# Reshaping a minibinder for a mycobacterial acyl-CoA synthetase

Our target was an acyl-CoA synthetase from Mycobacterium tuberculosis, possibly a single domain of the enzyme.

Target sequence: MVRTARGMVYTEPVTNALGLITGVDLAVTYGVLVRGRHVAVSAVTLLPGATITAADLTEAVASMPVGLGPDIVHVVPQLTLSGTYRPTVSALRANGIPKAGRQAWYFNSGGNEYRRLTPAVRTELTGQHRRGNA

We began with an 86-residue minibinder: SEREERKAFLYKSGYASFAAAVNLSKDLRYAAEDYIKAIKSGAPKEEIERLKKIVEETIEEIAAHLAIIKVLETYPEWPEVAKTFQ

Computed backbone of the complex, before any changes:
């Protein structure tokens, strides 16, 4: 589980929900510590030739009977499996918040939907602005 | 109402078991592929037995989730709720 600014994100339910999306192969959900607070991030791999959209993510999370979705979702080319055949997160967590781009999305609380992760949003999530901290 | 409460229960339980079974089937695919590779390459007996146990345990986990869904199917409200899993 990941304690985020939006509340508790339970990693297994989120991972399972993302895995139901057509075109998603494997998924994993983990916490990234950013200035004393966790951000919930999911990484997914895709089947060959598949794509996913912000709408696919929004629908998948809305279909969950309970709980919060991840703050960020991104596509990765592959996931490393442990000896028990579970995706591992150590390298993903160490890389921090994913880069902005066409295969990364964030959850917009105001619209209750996923949107493309832009550089401006990524900067806000990582807390790289210093205005208002005095 | 009790009917709406049963529908909510069926959705929550059915979704959880359905999603788990689907995702376990992906884990099973990767484990089974490695089990077959291990046999073909003549891997140590201990590794072959380890992989076999993982495959068998994953099959049992999937079967347990399918058994839950089979119970949920006995409720009159199930057909209506199942349509929403698309």
């Amino acid at each position: 589980m990941v304690r985020t600014a939006r509340g508790m994100v339970y990693t297994e339910p989120v991972t399972n929900a993302l895995g139901l999306i057509t075109g998603v192969d494997l998924a994993v959900t983990y916490g990234v510590l950013v200035r004393g607070r966790h951000v919930a991030v999911s990484a997914v791999t895709l089947l060959p030739g598949a794509t996913i959209t912000a709408a696919d993510l929004t629908e998948a999370v809305a279909s969950m009977p309970v709980g919060l979705g991840p703050d960020i979702v991104h596509v990765v080319p592959q996931l490393t499996l442990s000896g028990t055949y579970r995706p591992t997160v150590s390298a993903l967590r160490a890389n921090g918040i994913p880069k902005a781009g066409r295969q990364a999305w964030y959850f917009n609380s105001g619209g209750n939907e996923y949107r493309r992760l832009t550089p401006a949003v990524r900067t806000e999530l990582t807390g790289q602005h210093r205005r208002g901290n005095a | 109402s009790e009917r709406e409460e049963r529908k909510a229960f069926l959705y929550k339980s059915g979704y959880a078991s359905f999603a788990a079974a689907v995702n376990l089937s992906k884990d099973l695919r990767y484990a089974a592929e490695d089990y077959i590779k291990a046999i073909k390459s003549g891997a140590p007996k201990e590794e072959i037995e380890r992989l076999k146990k993982i495959v068998e345990e994953t099959i049992e986990e999937i079967a347990a989730h399918l058994a839950i869904i089979k119970v949920l199917e006995t409720y009159p409200e199930w057909p209506e709720v199942a349509k929403t899993f698309q």

The site on the target combined a helical patch around Asn16 and Leu20, a strand bearing Asp25 and Leu26, and loops carrying Pro65 and Tyr85. The binder laid its first helix across these features, while its second helix met the Tyr85 loop.

Every structure and binding effect here was computed, and none was measured. Each variant was built on the best design so far, the parent, and compared with it.

## Y30K

Our first mutation, Y30K, was predicted to be very harmful. In the parent, binder Tyr30 hydrogen-bonded to the target's Asp25 and lay against its Leu26, Leu81 and Tyr85. Lysine could in principle pair with aspartate, but it lacks a broad ring for packing, and the variant had no reliable pose.

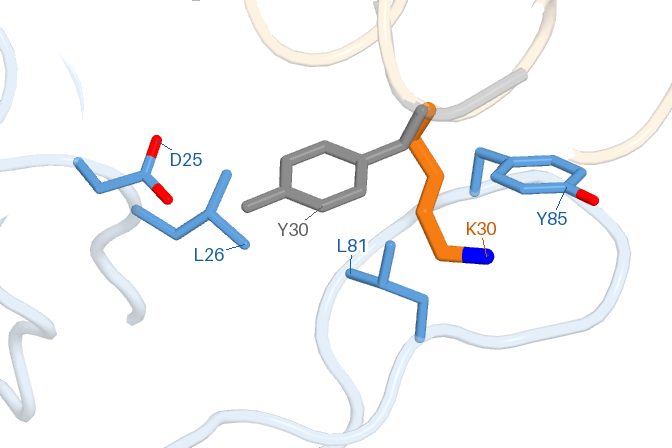
Y30K overlaid on the parent's pose near Asp25, Leu26, Leu81 and Tyr85, with the old side chain gray, the new one orange and target residues blue. The close-ups each come from a single predicted structure, whose polar contacts are dashed; the description keeps to bonds found in a majority of the models.

## A31L and I54V

Together, A31L and I54V scored below the parent. Both positions still touched the target's Tyr85, and Leu31 also reached its Leu81. Elsewhere, though, binder Lys26 lost a backbone hydrogen bond to target Asp25, Arg29 lost its salt bridge there, and Tyr30 left Tyr85. The repacking may have nudged the first helix out of place.

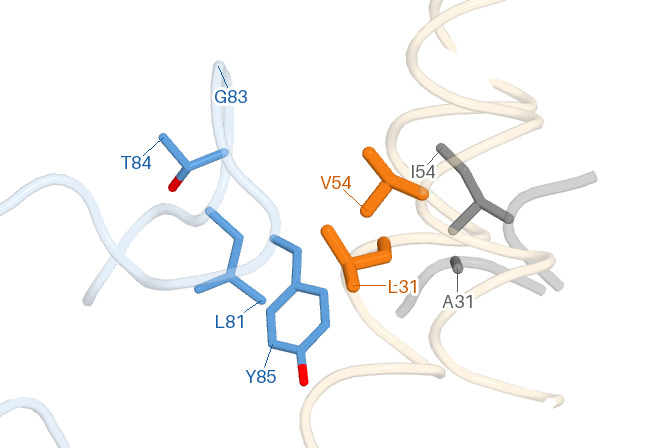
A31L and I54V beside target Leu81 and Tyr85.

## G14F and T58F

The pair G14F and T58F was predicted to stabilize the complex and became the new parent. On the second helix, Thr58 had made no lasting contact, whereas Phe58 settled against the target's Tyr85 and Arg86, both good partners for an aromatic ring. Position 14 stayed off the interface, but replacing glycine might have steadied the first helix, so the credit could not be divided.

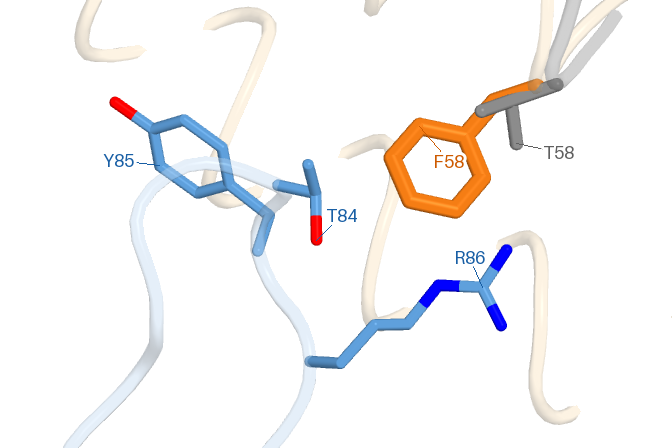
T58F with target Thr84, Tyr85 and Arg86.

## Y11H and E33K

Next, Y11H with E33K ranked higher, and we carried both forward. His11 kept the tyrosine's contact with target Pro65 but gave up its hydrogen bond to the backbone of target Ser63. Position 33 had no steady partner before or after. The contacts did not explain the gain.

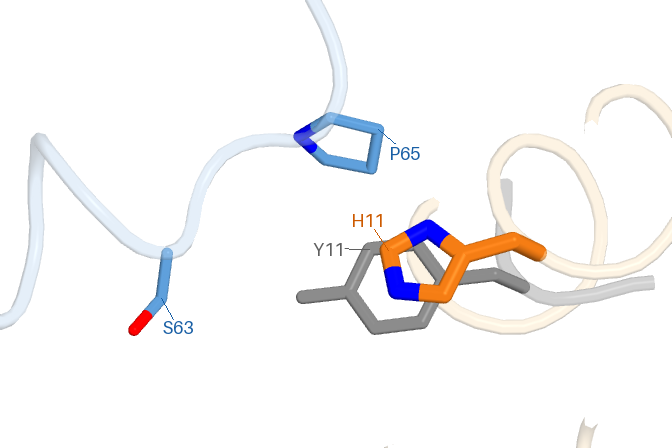
Y11H next to target Ser63 and Pro65.

## A19I and E61S

Combining A19I with E61S was predicted to be strongly deleterious. The parent's small Ala19 nestled against target Asn16 and Leu20, and its Glu61 formed a salt bridge with target Arg86. The variant could not be placed with confidence. Crowding by isoleucine, loss of the charge pair, or both could have been responsible.

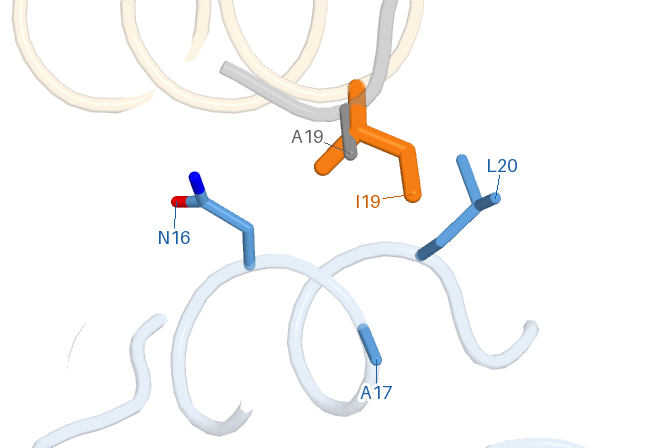
A19I near target Asn16, Ala17 and Leu20.

## L24V and K26Y

With L24V and K26Y, the design scored far below the parent. Binder Leu24 had only grazed target Arg86, but Lys26 had hydrogen-bonded to the target backbone at Gly19, Val24 and Asp25. A lysine's amino group can serve several carbonyls at once, which tyrosine cannot match. That loss was the likelier reason no dependable pose emerged.

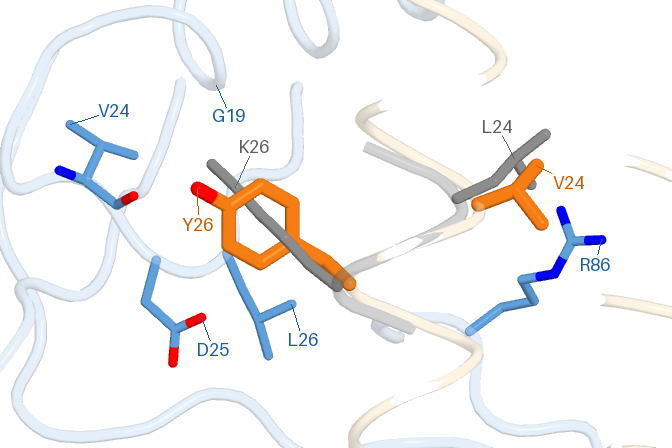
L24V and K26Y overlaid on the parent's pose, with target Gly19, Val24, Asp25 and Arg86.

## A19S and R50W

A19S plus R50W was predicted to destabilize the complex severely. Serine brought a polar group to the position facing target Leu20, while tryptophan replaced an arginine that had hydrogen-bonded to the backbone of target Gly83. Either could have hurt, and the pose was too uncertain to say more.

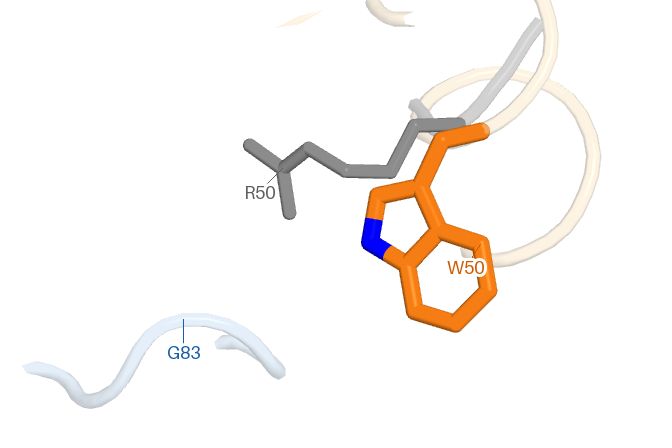
R50W overlaid on the parent's pose near target Gly83.

## F58Y

On its own, F58Y ranked much lower. It added just a hydroxyl to the ring that rested on target Tyr85 and Arg86, yet the binder no longer docked convincingly. Perhaps that spot offered the hydroxyl neither room nor a hydrogen-bonding partner.

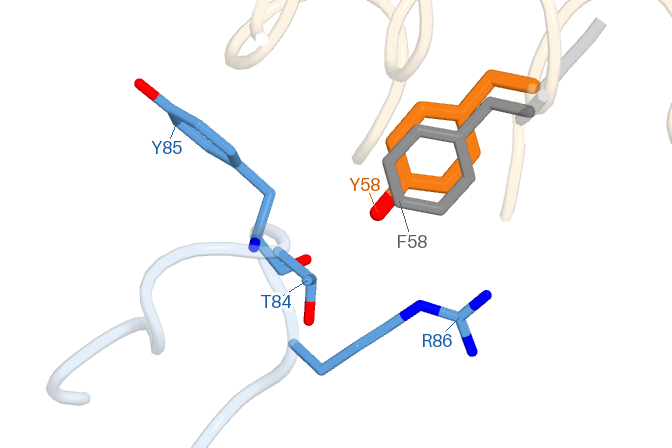
F58Y overlaid on the parent's pose beside target Thr84, Tyr85 and Arg86.

## K12Y and A19L

K12Y and A19L were predicted to be very harmful in combination. Tyr12 touched target Pro65 and Val66 as lysine had, and Leu19 added target Ala17 to the alanine's contacts. However, binder Tyr15 and Phe18 both came away from target Leu20, suggesting that the leucine had wedged the helices apart.

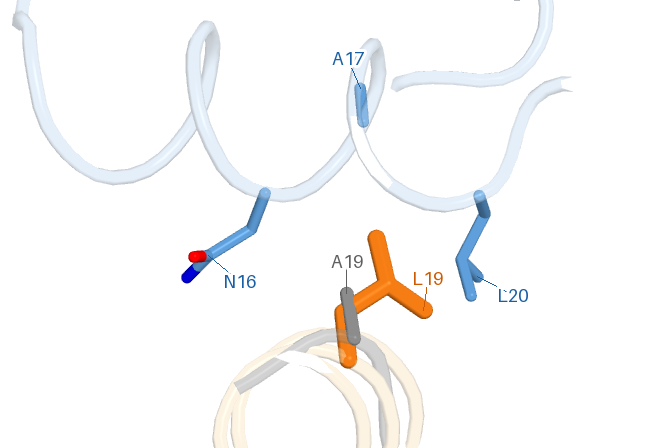
A19L against target Asn16, Ala17 and Leu20.

## N23F and D27E

The variant carrying N23F and D27E fell far below the parent in rank. Binder Asn23 had rested on target Asn16, while Asp27 merely brushed the target's Leu26 and its loop from Tyr85 to Pro87. Both replacements were larger, and one removed a polar amide. Without a trustworthy pose, we could not single out either.

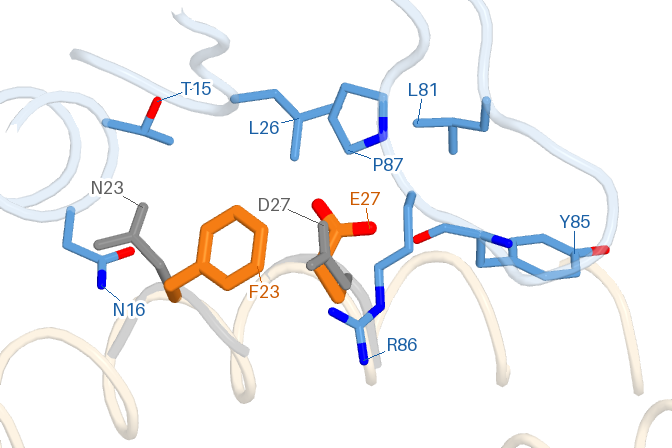
N23F and D27E overlaid on the parent's pose, with target Asn16, Leu26 and Arg86.

## Y30I

Y30I alone was predicted to be strongly deleterious. Isoleucine is hydrophobic, but it is shorter than tyrosine and its side chain cannot hydrogen-bond to target Asp25. No convincing pose was found, which suggested that hydrophobicity near target Leu26 and Leu81 was not enough.

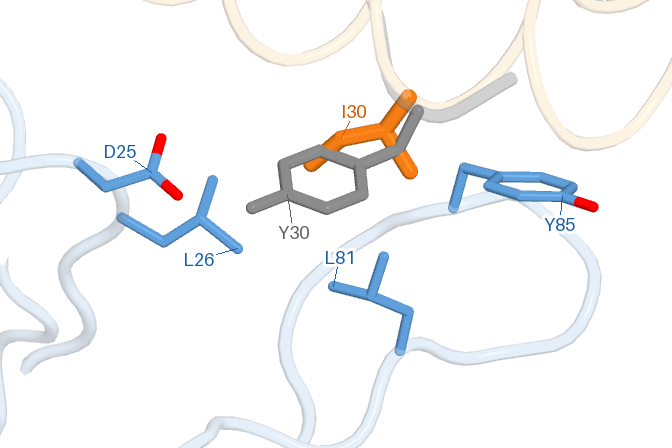
Y30I overlaid on the parent's pose among target Asp25, Leu26, Leu81 and Tyr85.

## N23L and L24Q

N23L with L24Q scored far below the parent. Leu23 kept the contact with target Asn16 and extended to target Thr15 and Gly19, while Gln24, like the leucine before it, hardly met target Arg86. The contacts gave no clear explanation, though trading an amide for a hydrocarbon beside polar residues may have been costly.

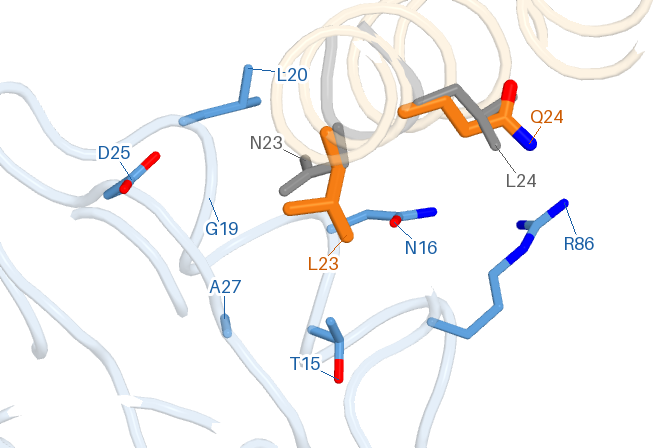
N23L and L24Q with target Thr15, Asn16, Gly19 and Arg86.

## R29E and Y30F

Pairing R29E with Y30F was predicted to destabilize the complex greatly, and left its pose uncertain. Both mutations affected partners of target Asp25. Glutamate turned a salt bridge into potential repulsion, and phenylalanine lacked the hydrogen-bonding hydroxyl. Their separate costs remained unknown.

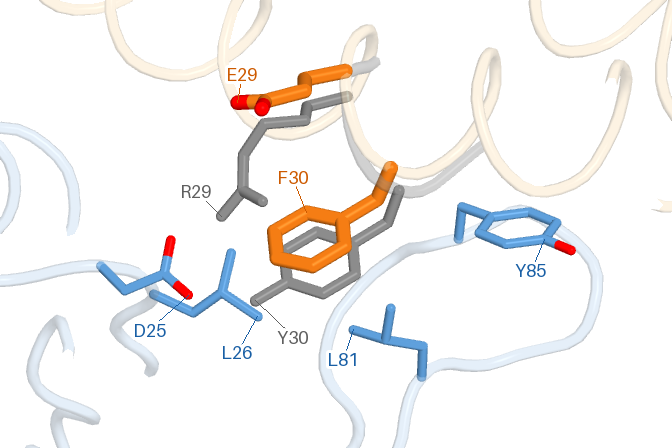
R29E and Y30F overlaid on the parent's pose around target Asp25, Leu26 and Leu81.

## H11F and A19P

H11F and A19P together ranked lower. Each new residue kept its predecessor's partners on the target, Pro65 for position 11 and Asn16 and Leu20 for position 19. But binder Lys12 lost target Val66, and Tyr15 lost Leu20. A proline in mid-helix could have bent this stretch away.

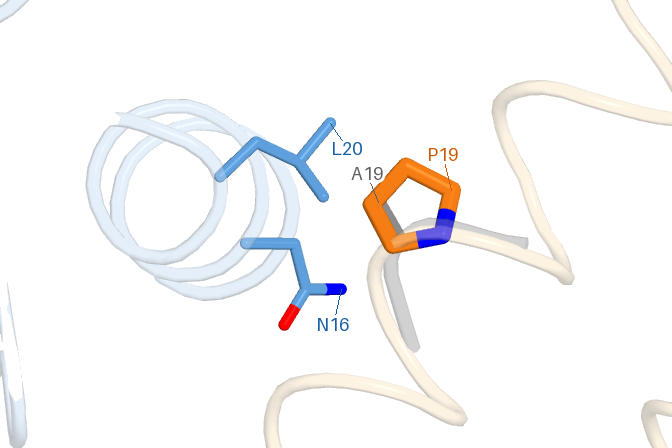
A19P facing target Asn16 and Leu20.

## F18M and D34N

The predicted effect of F18M with D34N was very harmful. Met18 did not maintain the phenylalanine's contact with target Leu20. Asn34 still lay against target Tyr85 but lost the hydrogen bond, plausibly because a neutral amide is a weaker acceptor than a carboxylate. Both ends of the interface thus gave something up.

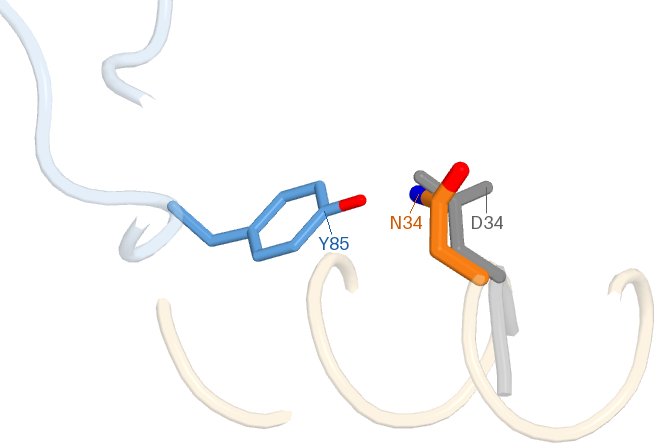
D34N beside target Tyr85.

## D27Y

The single mutation D27Y was predicted to be beneficial, and it became the parent. Where aspartate had only skimmed the surface, tyrosine packed against the target's Leu26, Arg86 and Pro87. Its ring appeared to fill underused space between strand and loop, with leucine, proline and the arginine's long chain all offering suitable surfaces.

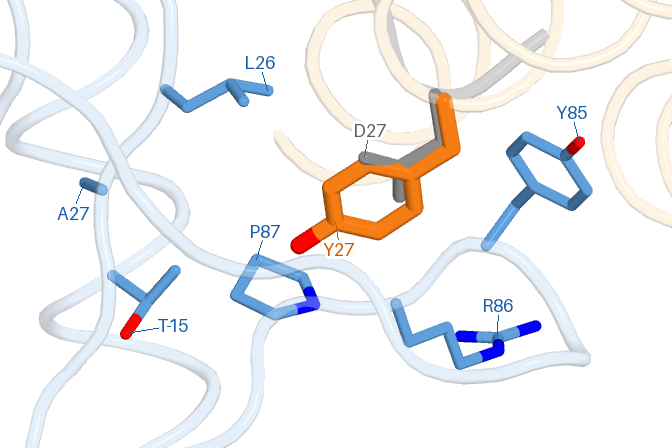
D27Y among target Leu26, Tyr85, Arg86 and Pro87.

## F18Y and L24I

F18Y with L24I was predicted to be neutral, so we kept the parent. Tyr18 preserved the aromatic contact with target Leu20, and Ile24 lost only a marginal touch on target Arg86. Here an added hydroxyl seemed to be tolerated.

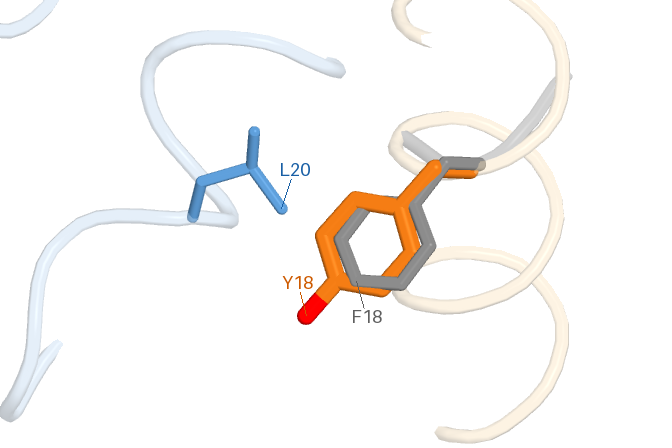
F18Y next to target Leu20.

## A19L and A20V

A19L returned alongside A20V and scored far below the parent. Val20, like the alanine, scarcely reached target Asn16. Leu19 again picked up target Ala17, and binder Tyr15 again lost target Leu20. The repeat suggested crowding at position 19, although that position was never changed alone.

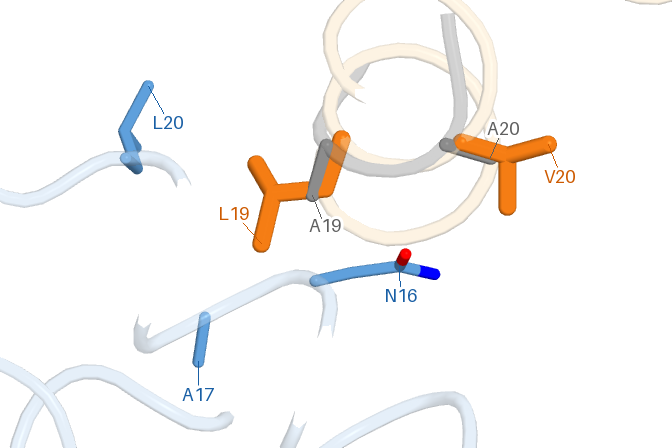
A19L and A20V near target Asn16, Ala17 and Leu20.

## Y15E and Y30K

Y15E combined with Y30K was predicted to be harmful. Binder Tyr15 had spanned target Leu20, Ser63, Met64 and Pro65, whereas glutamate just grazed Ser63. Binder Ala16 gained target Pro65 as His11 lost it. This time Lys30 had a defined pose, forming a salt bridge with target Asp25 and touching its Leu26 and Leu81. That charge pair apparently could not make up for the lost rings.

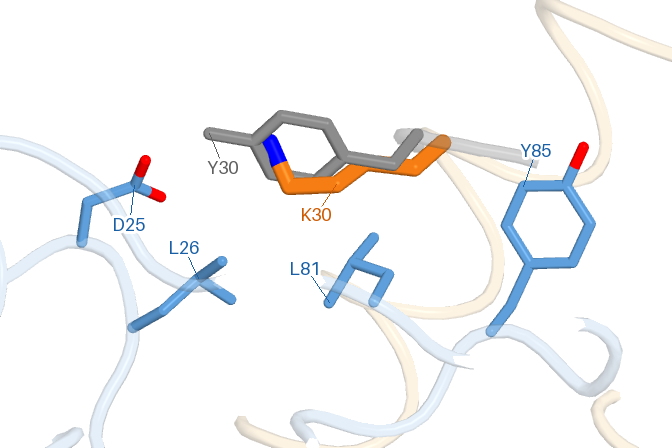
Y30K with target Asp25, Leu26, Leu81 and Tyr85.

## What the target wants from a binder

The best design carried Y11H, G14F, D27Y, E33K and T58F. It ranked far higher than the starting design, with a confidently predicted interface.

Final sequence: SEREERKAFLHKSFYASFAAAVNLSKYLRYAAKDYIKAIKSGAPKEEIERLKKIVEEFIEEIAAHLAIIKVLETYPEWPEVAKTFQ

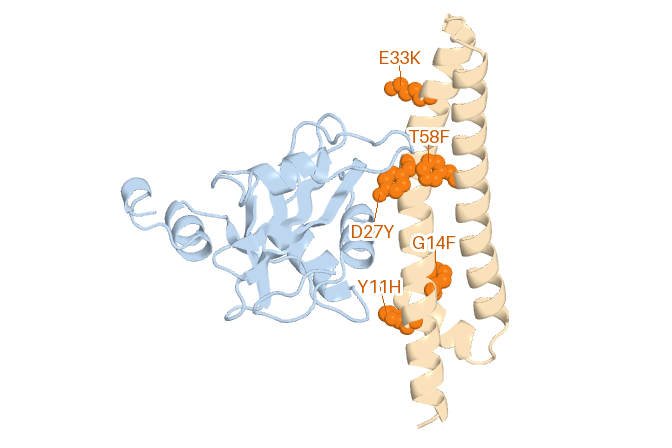
The final complex, with the target pale blue, the binder pale orange and the side chains that differ from the start as orange spheres.

The predictions favored aromatic rings on the target's exposed hydrophobic surfaces: binder Tyr15 between Leu20 and Pro65, phenylalanine or tyrosine at 18 against Leu20, Tyr27 against Leu26, Arg86 and Pro87, and Phe58 against Tyr85 and Arg86. At position 30 they favored tyrosine, which both packed and hydrogen-bonded to target Asp25.

They also favored keeping the binder's polar anchors: Asn23 to target Asn16, Lys26 to the backbone at Gly19, Val24 and Asp25, Asp34 to Tyr85, Arg50 to the Gly83 backbone, and Glu61 to Arg86. That evidence was less direct, since each was changed only alongside another mutation.

The changes to avoid, by these predictions, were a hydroxyl on the ring at binder position 58, the loss of Tyr30, and probably any move away from alanine at 19, extra bulk at 31 or an acid at 29. Larger side chains seemed to pay where space was free, and to cost where they displaced neighboring contacts.